# Antibody Fv variants against the DCDC2 doublecortin domain

The target was a doublecortin domain of human doublecortin domain-containing protein 2 (DCDC2).

Target sequence: CTIFLIANGDLINPASRLLIPRKTLNQWDHVLQMVTEKITLRSGAVHRLYTLEGKLVESGAELENGQFYVAVGRDKFKKLPYS

Starting Fv: VH: EVQLVESGGGLVQPGGSLRLSCAASGFTSISGSMNWVRQAPGKGLEWVGEIGKFSKVITTHYAESVKGRFTISRDDSKNSLYLQMNSLKTEDTAVYYCARFALLSGRDSDPEEKIAPWGQGTTVTVSS VL: DIVMTQTPLSLSVTPGQPASISCKSSQSFDDPYGQDWINWVLQKPGQSPQRLIYEASKRDSGVPDRFSGSGSGTDFTLKISRVEAEDVGVYYCMQISPSTTFGQGTKLEIK

Structure prediction before any mutation:
Amino acid sequence: CTIFLIANGDLINPASRLLIPRKTLNQWDHVLQMVTEKITLRSGAVHRLYTLEGKLVESGAELENGQFYVAVGRDKFKKLPYS
Amino acid sequence: EVQLVESGGGLVQPGGSLRLSCAASGFTSISGSMNWVRQAPGKGLEWVGEIGKFSKVITTHYAESVKGRFTISRDDSKNSLYLQMNSLKTEDTAVYYCARFALLSGRDSDPEEKIAPWGQGTTVTVSS
Amino acid sequence: DIVMTQTPLSLSVTPGQPASISCKSSQSFDDPYGQDWINWVLQKPGQSPQRLIYEASKRDSGVPDRFSGSGSGTDFTLKISRVEAEDVGVYYCMQISPSTTFGQGTKLEIK
């Protein structure tokens, strides 16, 4: 599964592409670890993923190939016109 | 089965230093948000600081009242975290607890990511 | 900067009667599709705190179903449907994200 990651609140930088192995999708904490290693947040680790519309993603089964997600640390999700 | 055990408390003079330890057992490995929380005699709980480890990313955060004086660190080979307390003040007198806060949301996570134990506490007394 | 305000600060309850504790946040945690980052912990006399409720409404393992949490936004409530003697202690609401803050505590006693 390939997804595109945008840092929470970032309207400037292009999305980061991440390939998530099929075996990892069943381990949500491992998905968040891969996301944390791929995308740098000012606040540190990525604790949550949201759709661009602000829906919290709660498992790897909810990820869709080719889709964009906002990576969020400890701060609140910022609803912005992400590209 | 999972336990956090604090140690290193004691009597120290104002301006002194003390190092607290928190040993974890029953974990495969410590990840997530590890915290120090204190409770002055007869008072409520006050957060002191956090060390978070998610994958290879390590972060620290401190309460304003201790920033610059206290430092949290970890030693993964011993499943332990530490609180180095410098420039101690009488208002730092408290029982110090080590605790894990579960910050990851969602389903299909390792059960260890959801547990949030507290230690038994270690007493620090700062007085002349 | 978030302040968590608990009411009441003290409760005296006859065994078998209900109890209710309010926790108000100075800032909203509203996330239309997310989780509320509020926990409830109990500190029994002479013991360390222990988690009762996480994510505003989820009971921790081993917590009796007479305990329930509810609320969203700025207003959160812990209810005990029938208070038992073992429920004595100090109850704290706490936020764990975006930052960590405790309420002042509510002391529960048995009449």

The site combined a helical face (Trp28 to Glu37), strand residues His47, Arg48 and Tyr50, an acidic patch (Glu58, Glu62) and a basic loop (Arg74 to Lys79). Numbering is sequential along each chain; antibody residues are marked VH or VL, and unmarked residues belong to the target. All structures, gains, losses and neutral results were computed rather than measured.

## 1. VL Asp31 to Val

Changing VL Asp31 to Val was predicted to be harmless. A hydrogen bond to Tyr50 gave way to contact with Lys76, apparently an even trade. The starting design was retained.

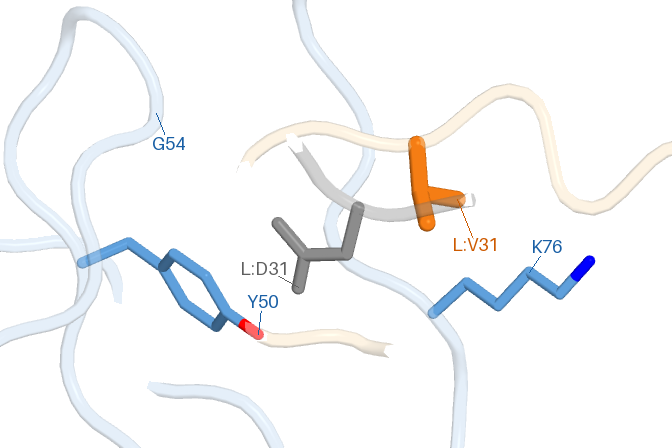
VL Asp31 to Val, old side chain gray and new orange, with target Tyr50, Gly54 and Lys76 in blue. The close-ups each come from a single predicted structure, whose polar contacts are dashed; some don't hold up in repeat predictions, and the text doesn't count them.

## 2. VH Arg107 to Pro

VH Arg107 to Pro gave a large predicted loss. Arginine had formed a salt bridge with Glu62 and hydrogen bonds with Ser59 and the Glu58 backbone. The variant could not be placed reliably, but proline lacks both the charge and the backbone NH that probably suited this acidic patch.

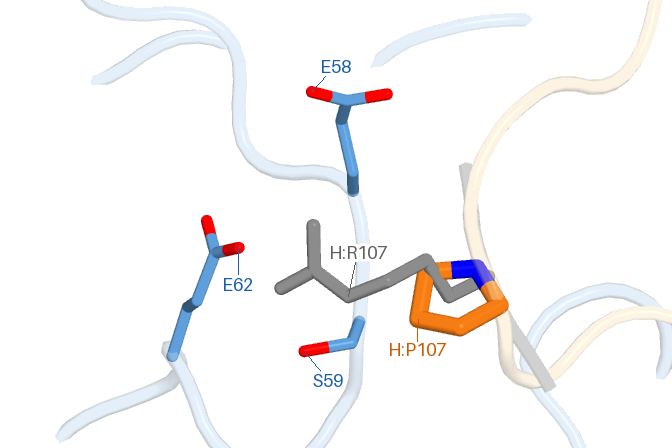
VH Arg107 to Pro, with Glu58, Ser59 and Glu62.

## 3. VH Gly52 to Glu

With VH Gly52 changed to Glu, the design was predicted to bind far better and became the best design so far. Glycine had made no consistent contact, whereas glutamate hydrogen-bonded to His47 and formed a salt bridge with Arg74. VH Ser105 also gained a backbone bond to His47, suggesting better seating of CDR-H3.

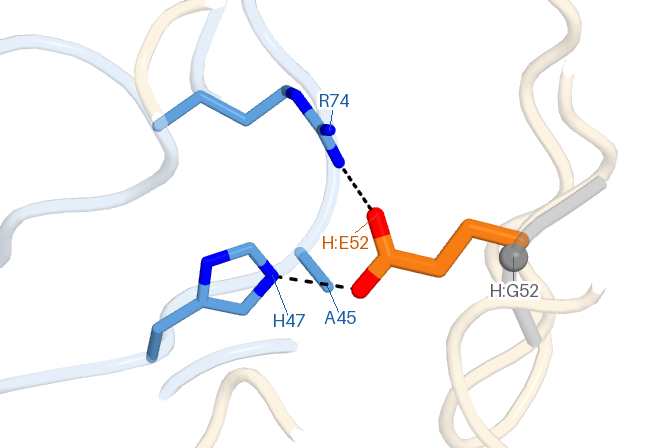
VH Gly52 to Glu, with Ala45, His47 and Arg74.

## 4. VH Asp108 to His, VL Tyr33 to Val

Together, VH Asp108 to His and VL Tyr33 to Val were expected to hurt. Histidine met Asp29 but lost the backbone bond to Trp28, while the shorter valine gave up tyrosine's packing against Gly54, Phe77 and Lys79. Either could have been responsible.

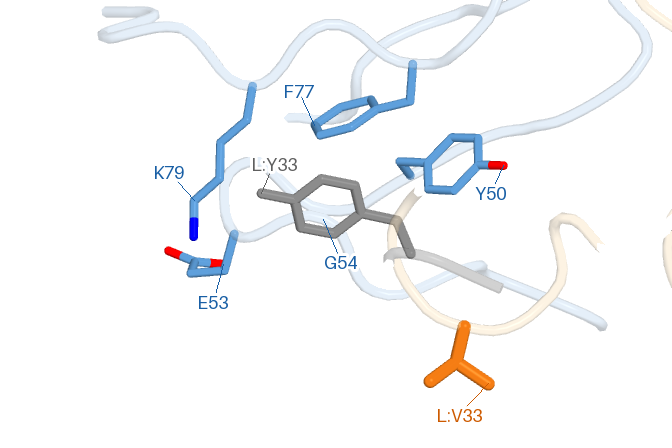
VL Tyr33 to Val, with Tyr50, Gly54, Phe77 and Lys79.

## 5. VH Phe54 to Arg, VH Ser55 to Asn

Pairing VH Phe54 to Arg with VH Ser55 to Asn produced a predicted loss. Phenylalanine had covered Leu32, Gln33, Thr36 and Ala45; arginine kept only Ala45. Asparagine hydrogen-bonded to Gln33 and Glu37, so reduced nonpolar packing was a plausible, though not isolated, cause.

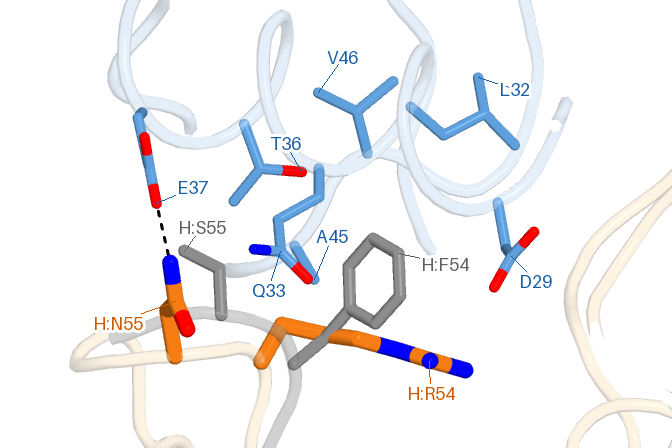
VH Phe54 to Arg and VH Ser55 to Asn, with Leu32, Gln33, Glu37 and Ala45.

## 6. VH Val57 to Glu, VH Asp110 to Tyr

The design carrying VH Val57 to Glu and VH Asp110 to Tyr was predicted to bind far worse. Valine had rested against Thr36 and Gly44; glutamate lost Gly44 and may have been costly to shield from water. Tyrosine preserved the backbone bond to Asp29, although its bulk could also have contributed.

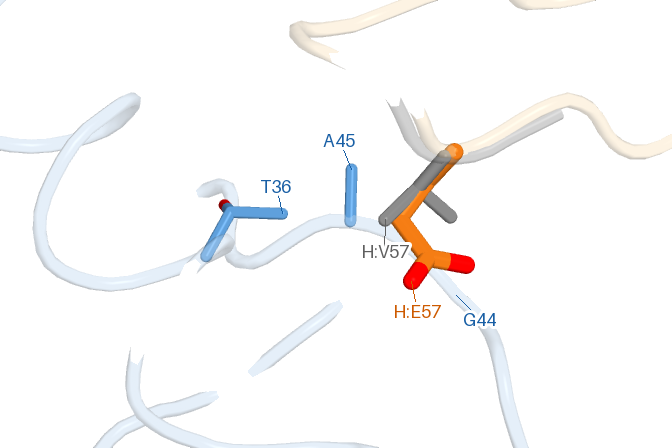
VH Val57 to Glu, with Thr36, Gly44 and Ala45.

## 7. VH Glu50 to Gln, VL Asp31 to Glu

VH Glu50 to Gln with VL Asp31 to Glu was predicted to be neutral and was not kept. Glutamine reduced a salt bridge with Arg74 to a hydrogen bond, and VL residue 31 stayed against Lys76. A new bridge from VL Asp30 to Lys76 may have compensated.

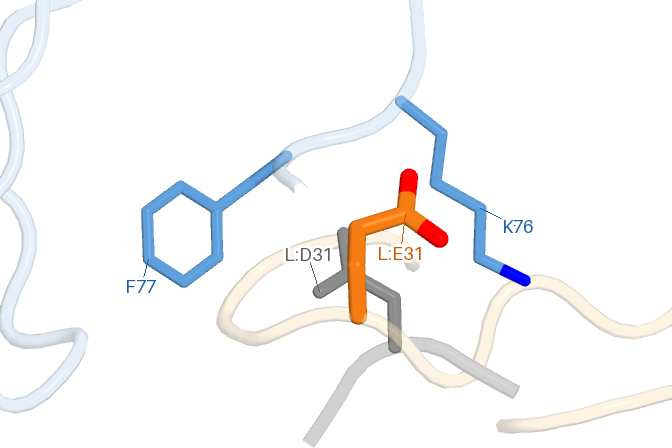
VL Asp31 to Glu, with Lys76 and Phe77.

## 8. VH Phe54 to Leu, VH Ser55 to Gly

VH Phe54 to Leu and VH Ser55 to Gly were jointly predicted to be helpful, and both were carried forward. Leucine preserved the packing against Leu32, Gln33, Thr36 and Ala45. Glycine surrendered serine's hydrogen bond to Glu37, but the VH Lys56 backbone gained one, perhaps because the more flexible loop could settle differently.

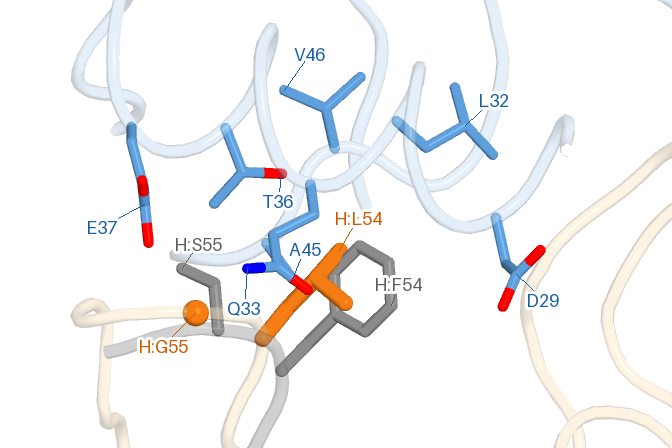
VH Phe54 to Leu and VH Ser55 to Gly, with Leu32, Gln33, Thr36, Glu37 and Ala45.

## 9. VH Glu113 to Arg

Changing VH Glu113 to Arg was predicted to be harmful. Glutamate had only grazed Asp29, whereas arginine formed a salt bridge with it and a hydrogen bond to Gln33. The bridge from VH Glu52 to Arg74 disappeared, but the contacts did not clearly explain why a complementary charge fared worse.

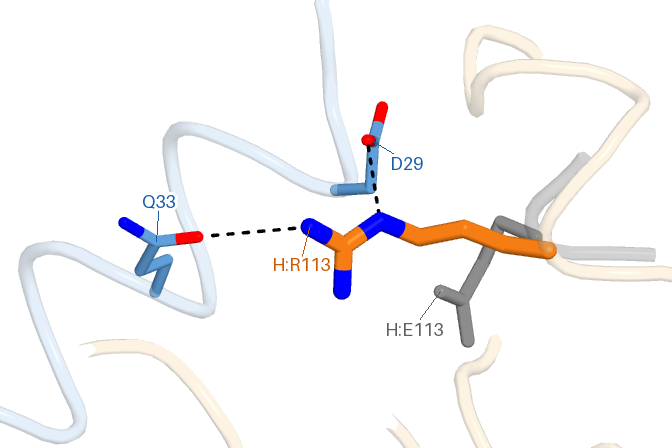
VH Glu113 to Arg, with Asp29 and Gln33.

## 10. VH Leu104 to Tyr

VH Leu104 to Tyr was expected to hurt greatly. Leucine had fitted among Asp29, Leu32 and His47. Tyrosine shifted to Ala45 and His47, and neighbouring VH Ser105 lost its bonds to Trp28 and His47, suggesting that the ring was too large for this space.

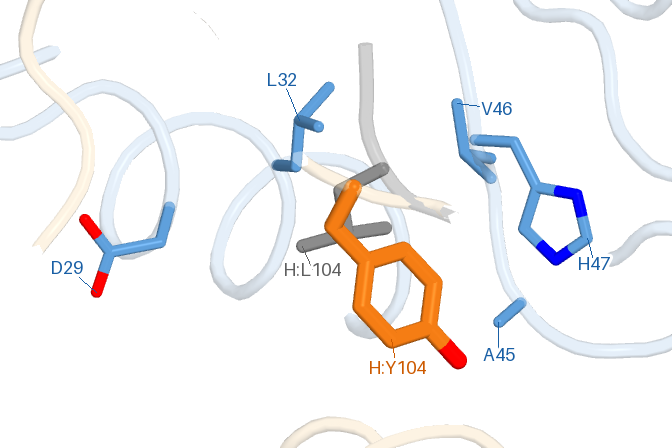
VH Leu104 to Tyr, with Asp29, Leu32, Ala45 and His47.

## 11. VH Asp110 to Ser, VL Asp36 to Met

Combining VH Asp110 to Ser and VL Asp36 to Met left predicted binding about the same, and neither was kept. Serine removed a like charge beside Asp29, retained the backbone bond and added a hydrogen bond, although VH Ser109 lost its own bond there. VL residue 36 made no lasting contact in either form.

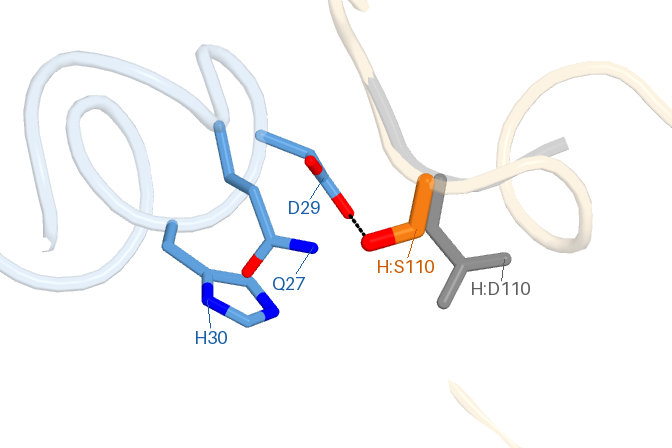
VH Asp110 to Ser, with Gln27, Asp29 and His30.

## 12. VH Glu50 to Gln, VH Ser109 to Asn

For VH Glu50 to Gln with VH Ser109 to Asn, the prediction was a probable loss. Asparagine kept serine's bond to the Asp29 backbone and also reached Trp28. Arg74, however, lost its salt bridges to VH residues 50 and 52. That had been tolerated in design 7, so it was at most a partial explanation.

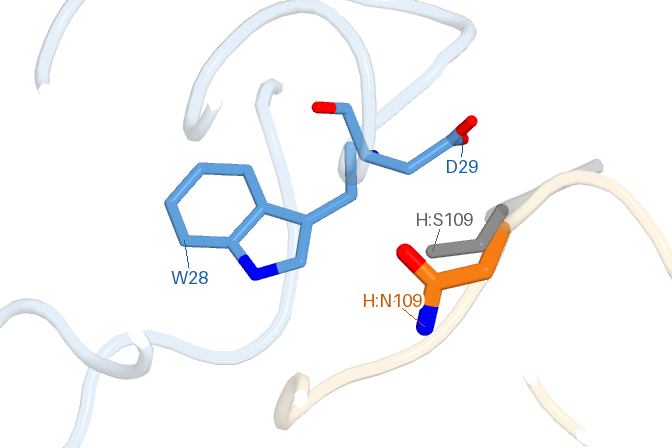
VH Ser109 to Asn, with Trp28 and Asp29.

## 13. VH Ser105 to Phe, VL Asp31 to Ile

With VH Ser105 to Phe and VL Asp31 to Ile, the design was predicted to bind worse. Phenylalanine kept the main-chain bonds and reached Leu56 and Glu58, but lacked the hydroxyl that had bonded to the His47 backbone. VL residue 31 remained peripheral, so the added packing may have been a poor exchange for that bond.

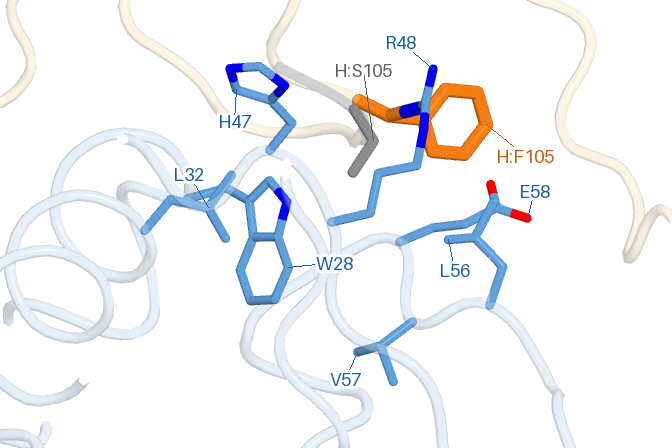
VH Ser105 to Phe, with Trp28, His47, Arg48, Leu56 and Glu58.

## 14. VH Gly55 to Lys, VH Asp108 to Tyr

VH Gly55 to Lys plus VH Asp108 to Tyr brought a large predicted loss. Lysine made fuller contact with Gln33 and Glu37, but adjacent VH Leu54 lost Leu32. Tyrosine forfeited the backbone bond to Trp28, as histidine had in design 4. Added bulk may have displaced either loop.

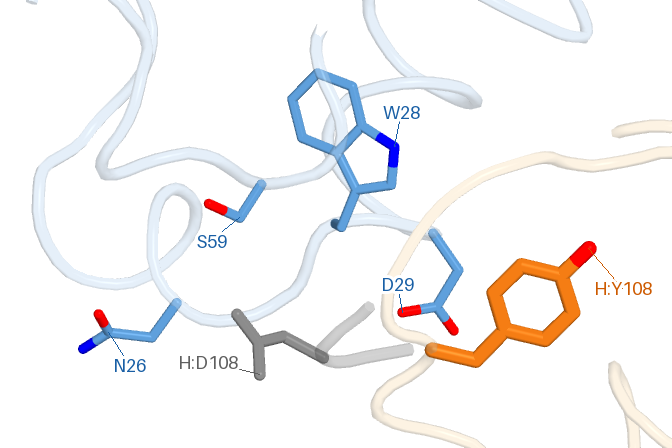
VH Asp108 to Tyr, with Asn26, Trp28, Asp29 and Ser59.

## 15. VL Phe29 to Arg, VL Trp37 to Gln

VL Phe29 to Arg and VL Trp37 to Gln were predicted to be harmless together but were not adopted. Arginine lost a marginal contact with Lys76, and glutamine gave up most of tryptophan's contact with Arg48. New backbone bonds from VL Gly34 and VL Gln35 to Arg48 possibly made up the difference.

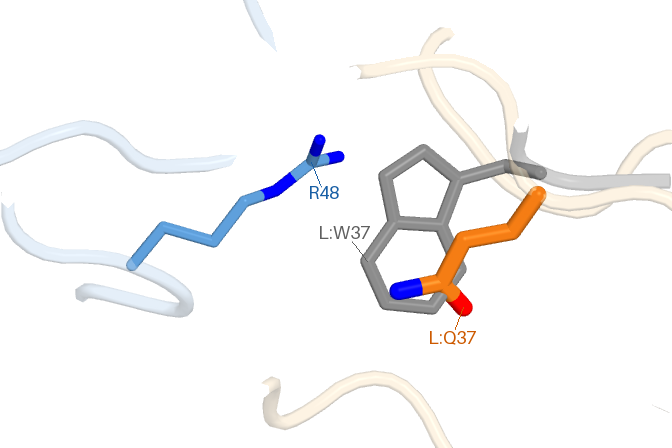
VL Trp37 to Gln, with Arg48.

## 16. VL Phe29 to Lys, VL Ile96 to Asp

Changing VL Phe29 to Lys and VL Ile96 to Asp yielded a slight predicted gain, making this the best design so far. Lysine had no stable target partner, aspartate lost isoleucine's backbone bond to Arg74, and VH Glu52 lost its bridge to the same residue. The contacts did not account for the gain.

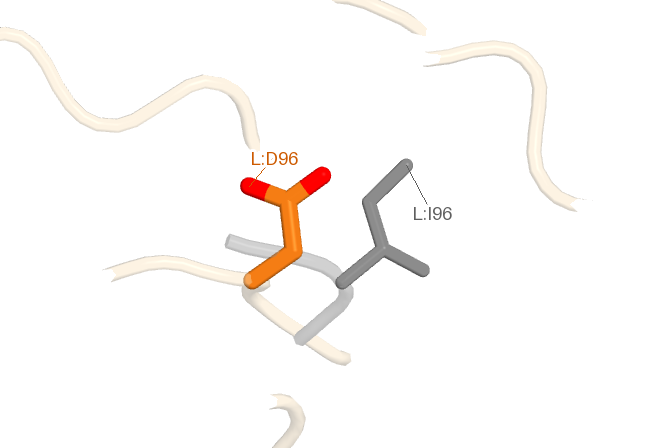
VL Ile96 to Asp, with no target residue near enough to be drawn.

## 17. VL Ser97 to His

VL Ser97 to His was expected to make little difference, and serine was retained. Histidine lay against His47 and Arg74 and exchanged a hydrogen bond to the Arg74 backbone for one to His47, apparently of similar value.

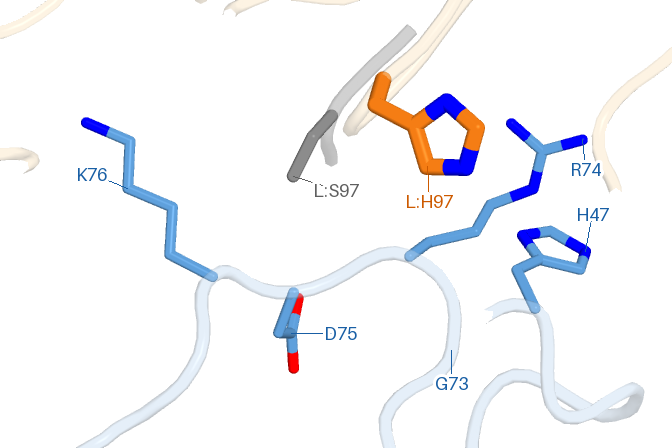
VL Ser97 to His, with His47 and Gly73 to Lys76.

## 18. VL Tyr33 to Val, VL Asp96 to Glu

The combination of VL Tyr33 to Val and VL Asp96 to Glu was predicted to be harmful. Valine lost the ring's contacts with Phe77 and Lys79, while either acid only brushed Arg74. As in design 4, the tyrosine seemed useful, though it was never changed alone.

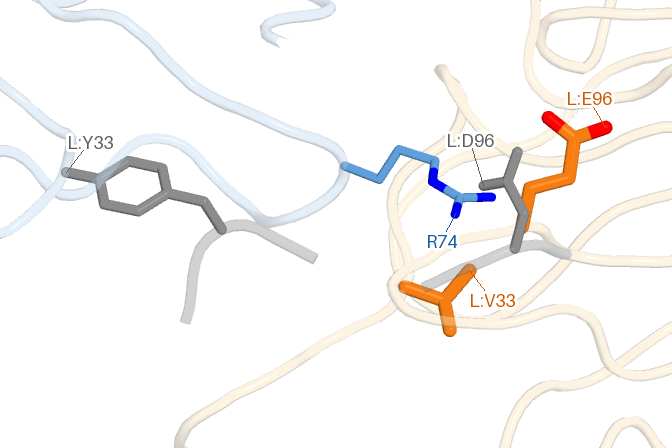
VL Tyr33 to Val and VL Asp96 to Glu, with Arg74 and the old binder overlaid on the new pose.

## 19. VH Leu54 to Ser, VH Gly106 to Arg

After VH Leu54 to Ser and VH Gly106 to Arg, predicted binding was far worse. Serine hydrogen-bonded to Thr36 but no longer reached Leu32 or Gln33. Arginine, like glycine, made only glancing contacts. Lost nonpolar packing, crowding of CDR-H3 or both could have been responsible.

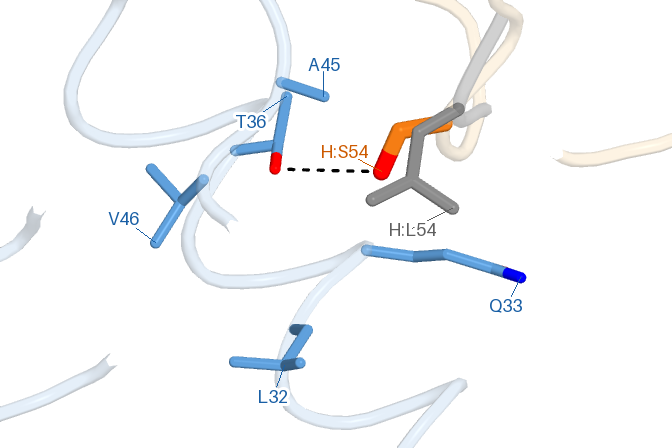
VH Leu54 to Ser, with Leu32, Gln33, Thr36 and Ala45.

## Final design and target preferences

Design 16 was the best overall and was predicted to bind far better than the start, with a confidently modelled interface. It carried VH Gly52 to Glu, VH Phe54 to Leu, VH Ser55 to Gly, VL Phe29 to Lys and VL Ile96 to Asp.

Final Fv: VH: EVQLVESGGGLVQPGGSLRLSCAASGFTSISGSMNWVRQAPGKGLEWVGEIEKLGKVITTHYAESVKGRFTISRDDSKNSLYLQMNSLKTEDTAVYYCARFALLSGRDSDPEEKIAPWGQGTTVTVSS VL: DIVMTQTPLSLSVTPGQPASISCKSSQSKDDPYGQDWINWVLQKPGQSPQRLIYEASKRDSGVPDRFSGSGSGTDFTLKISRVEAEDVGVYYCMQDSPSTTFGQGTKLEIK

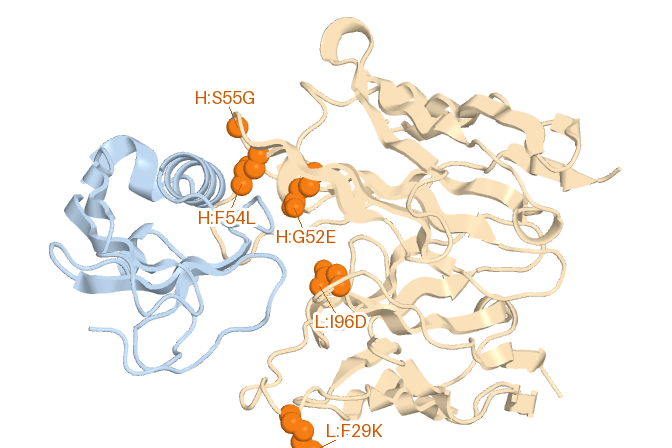
The final complex, target pale blue and binder pale orange, with side chains that differ from the start as orange spheres.

The predictions favored an interface carried mainly by VH. In CDR-H2, this meant VH Glu52 at His47, VH Glu50 facing Arg74, and nonpolar VH Leu54 and VH Val57 against the helix and adjoining loop, alongside flexible VH Gly55. In CDR-H3, it meant aliphatic VH Leu104, small polar VH Ser105, positive VH Arg107 at the acidic patch, and VH Asp108 with its backbone bonded to Trp28. VL tolerated more variation, although aromatic VL Tyr33 appeared worth keeping.

The predictions disfavored proline at VH 107, tyrosine at VH 104 and arginine at VH 113. Paired changes also argued, less directly, against polar or charged residues at VH 54 and 57 and bulky ones at VH 105, 106 and 108.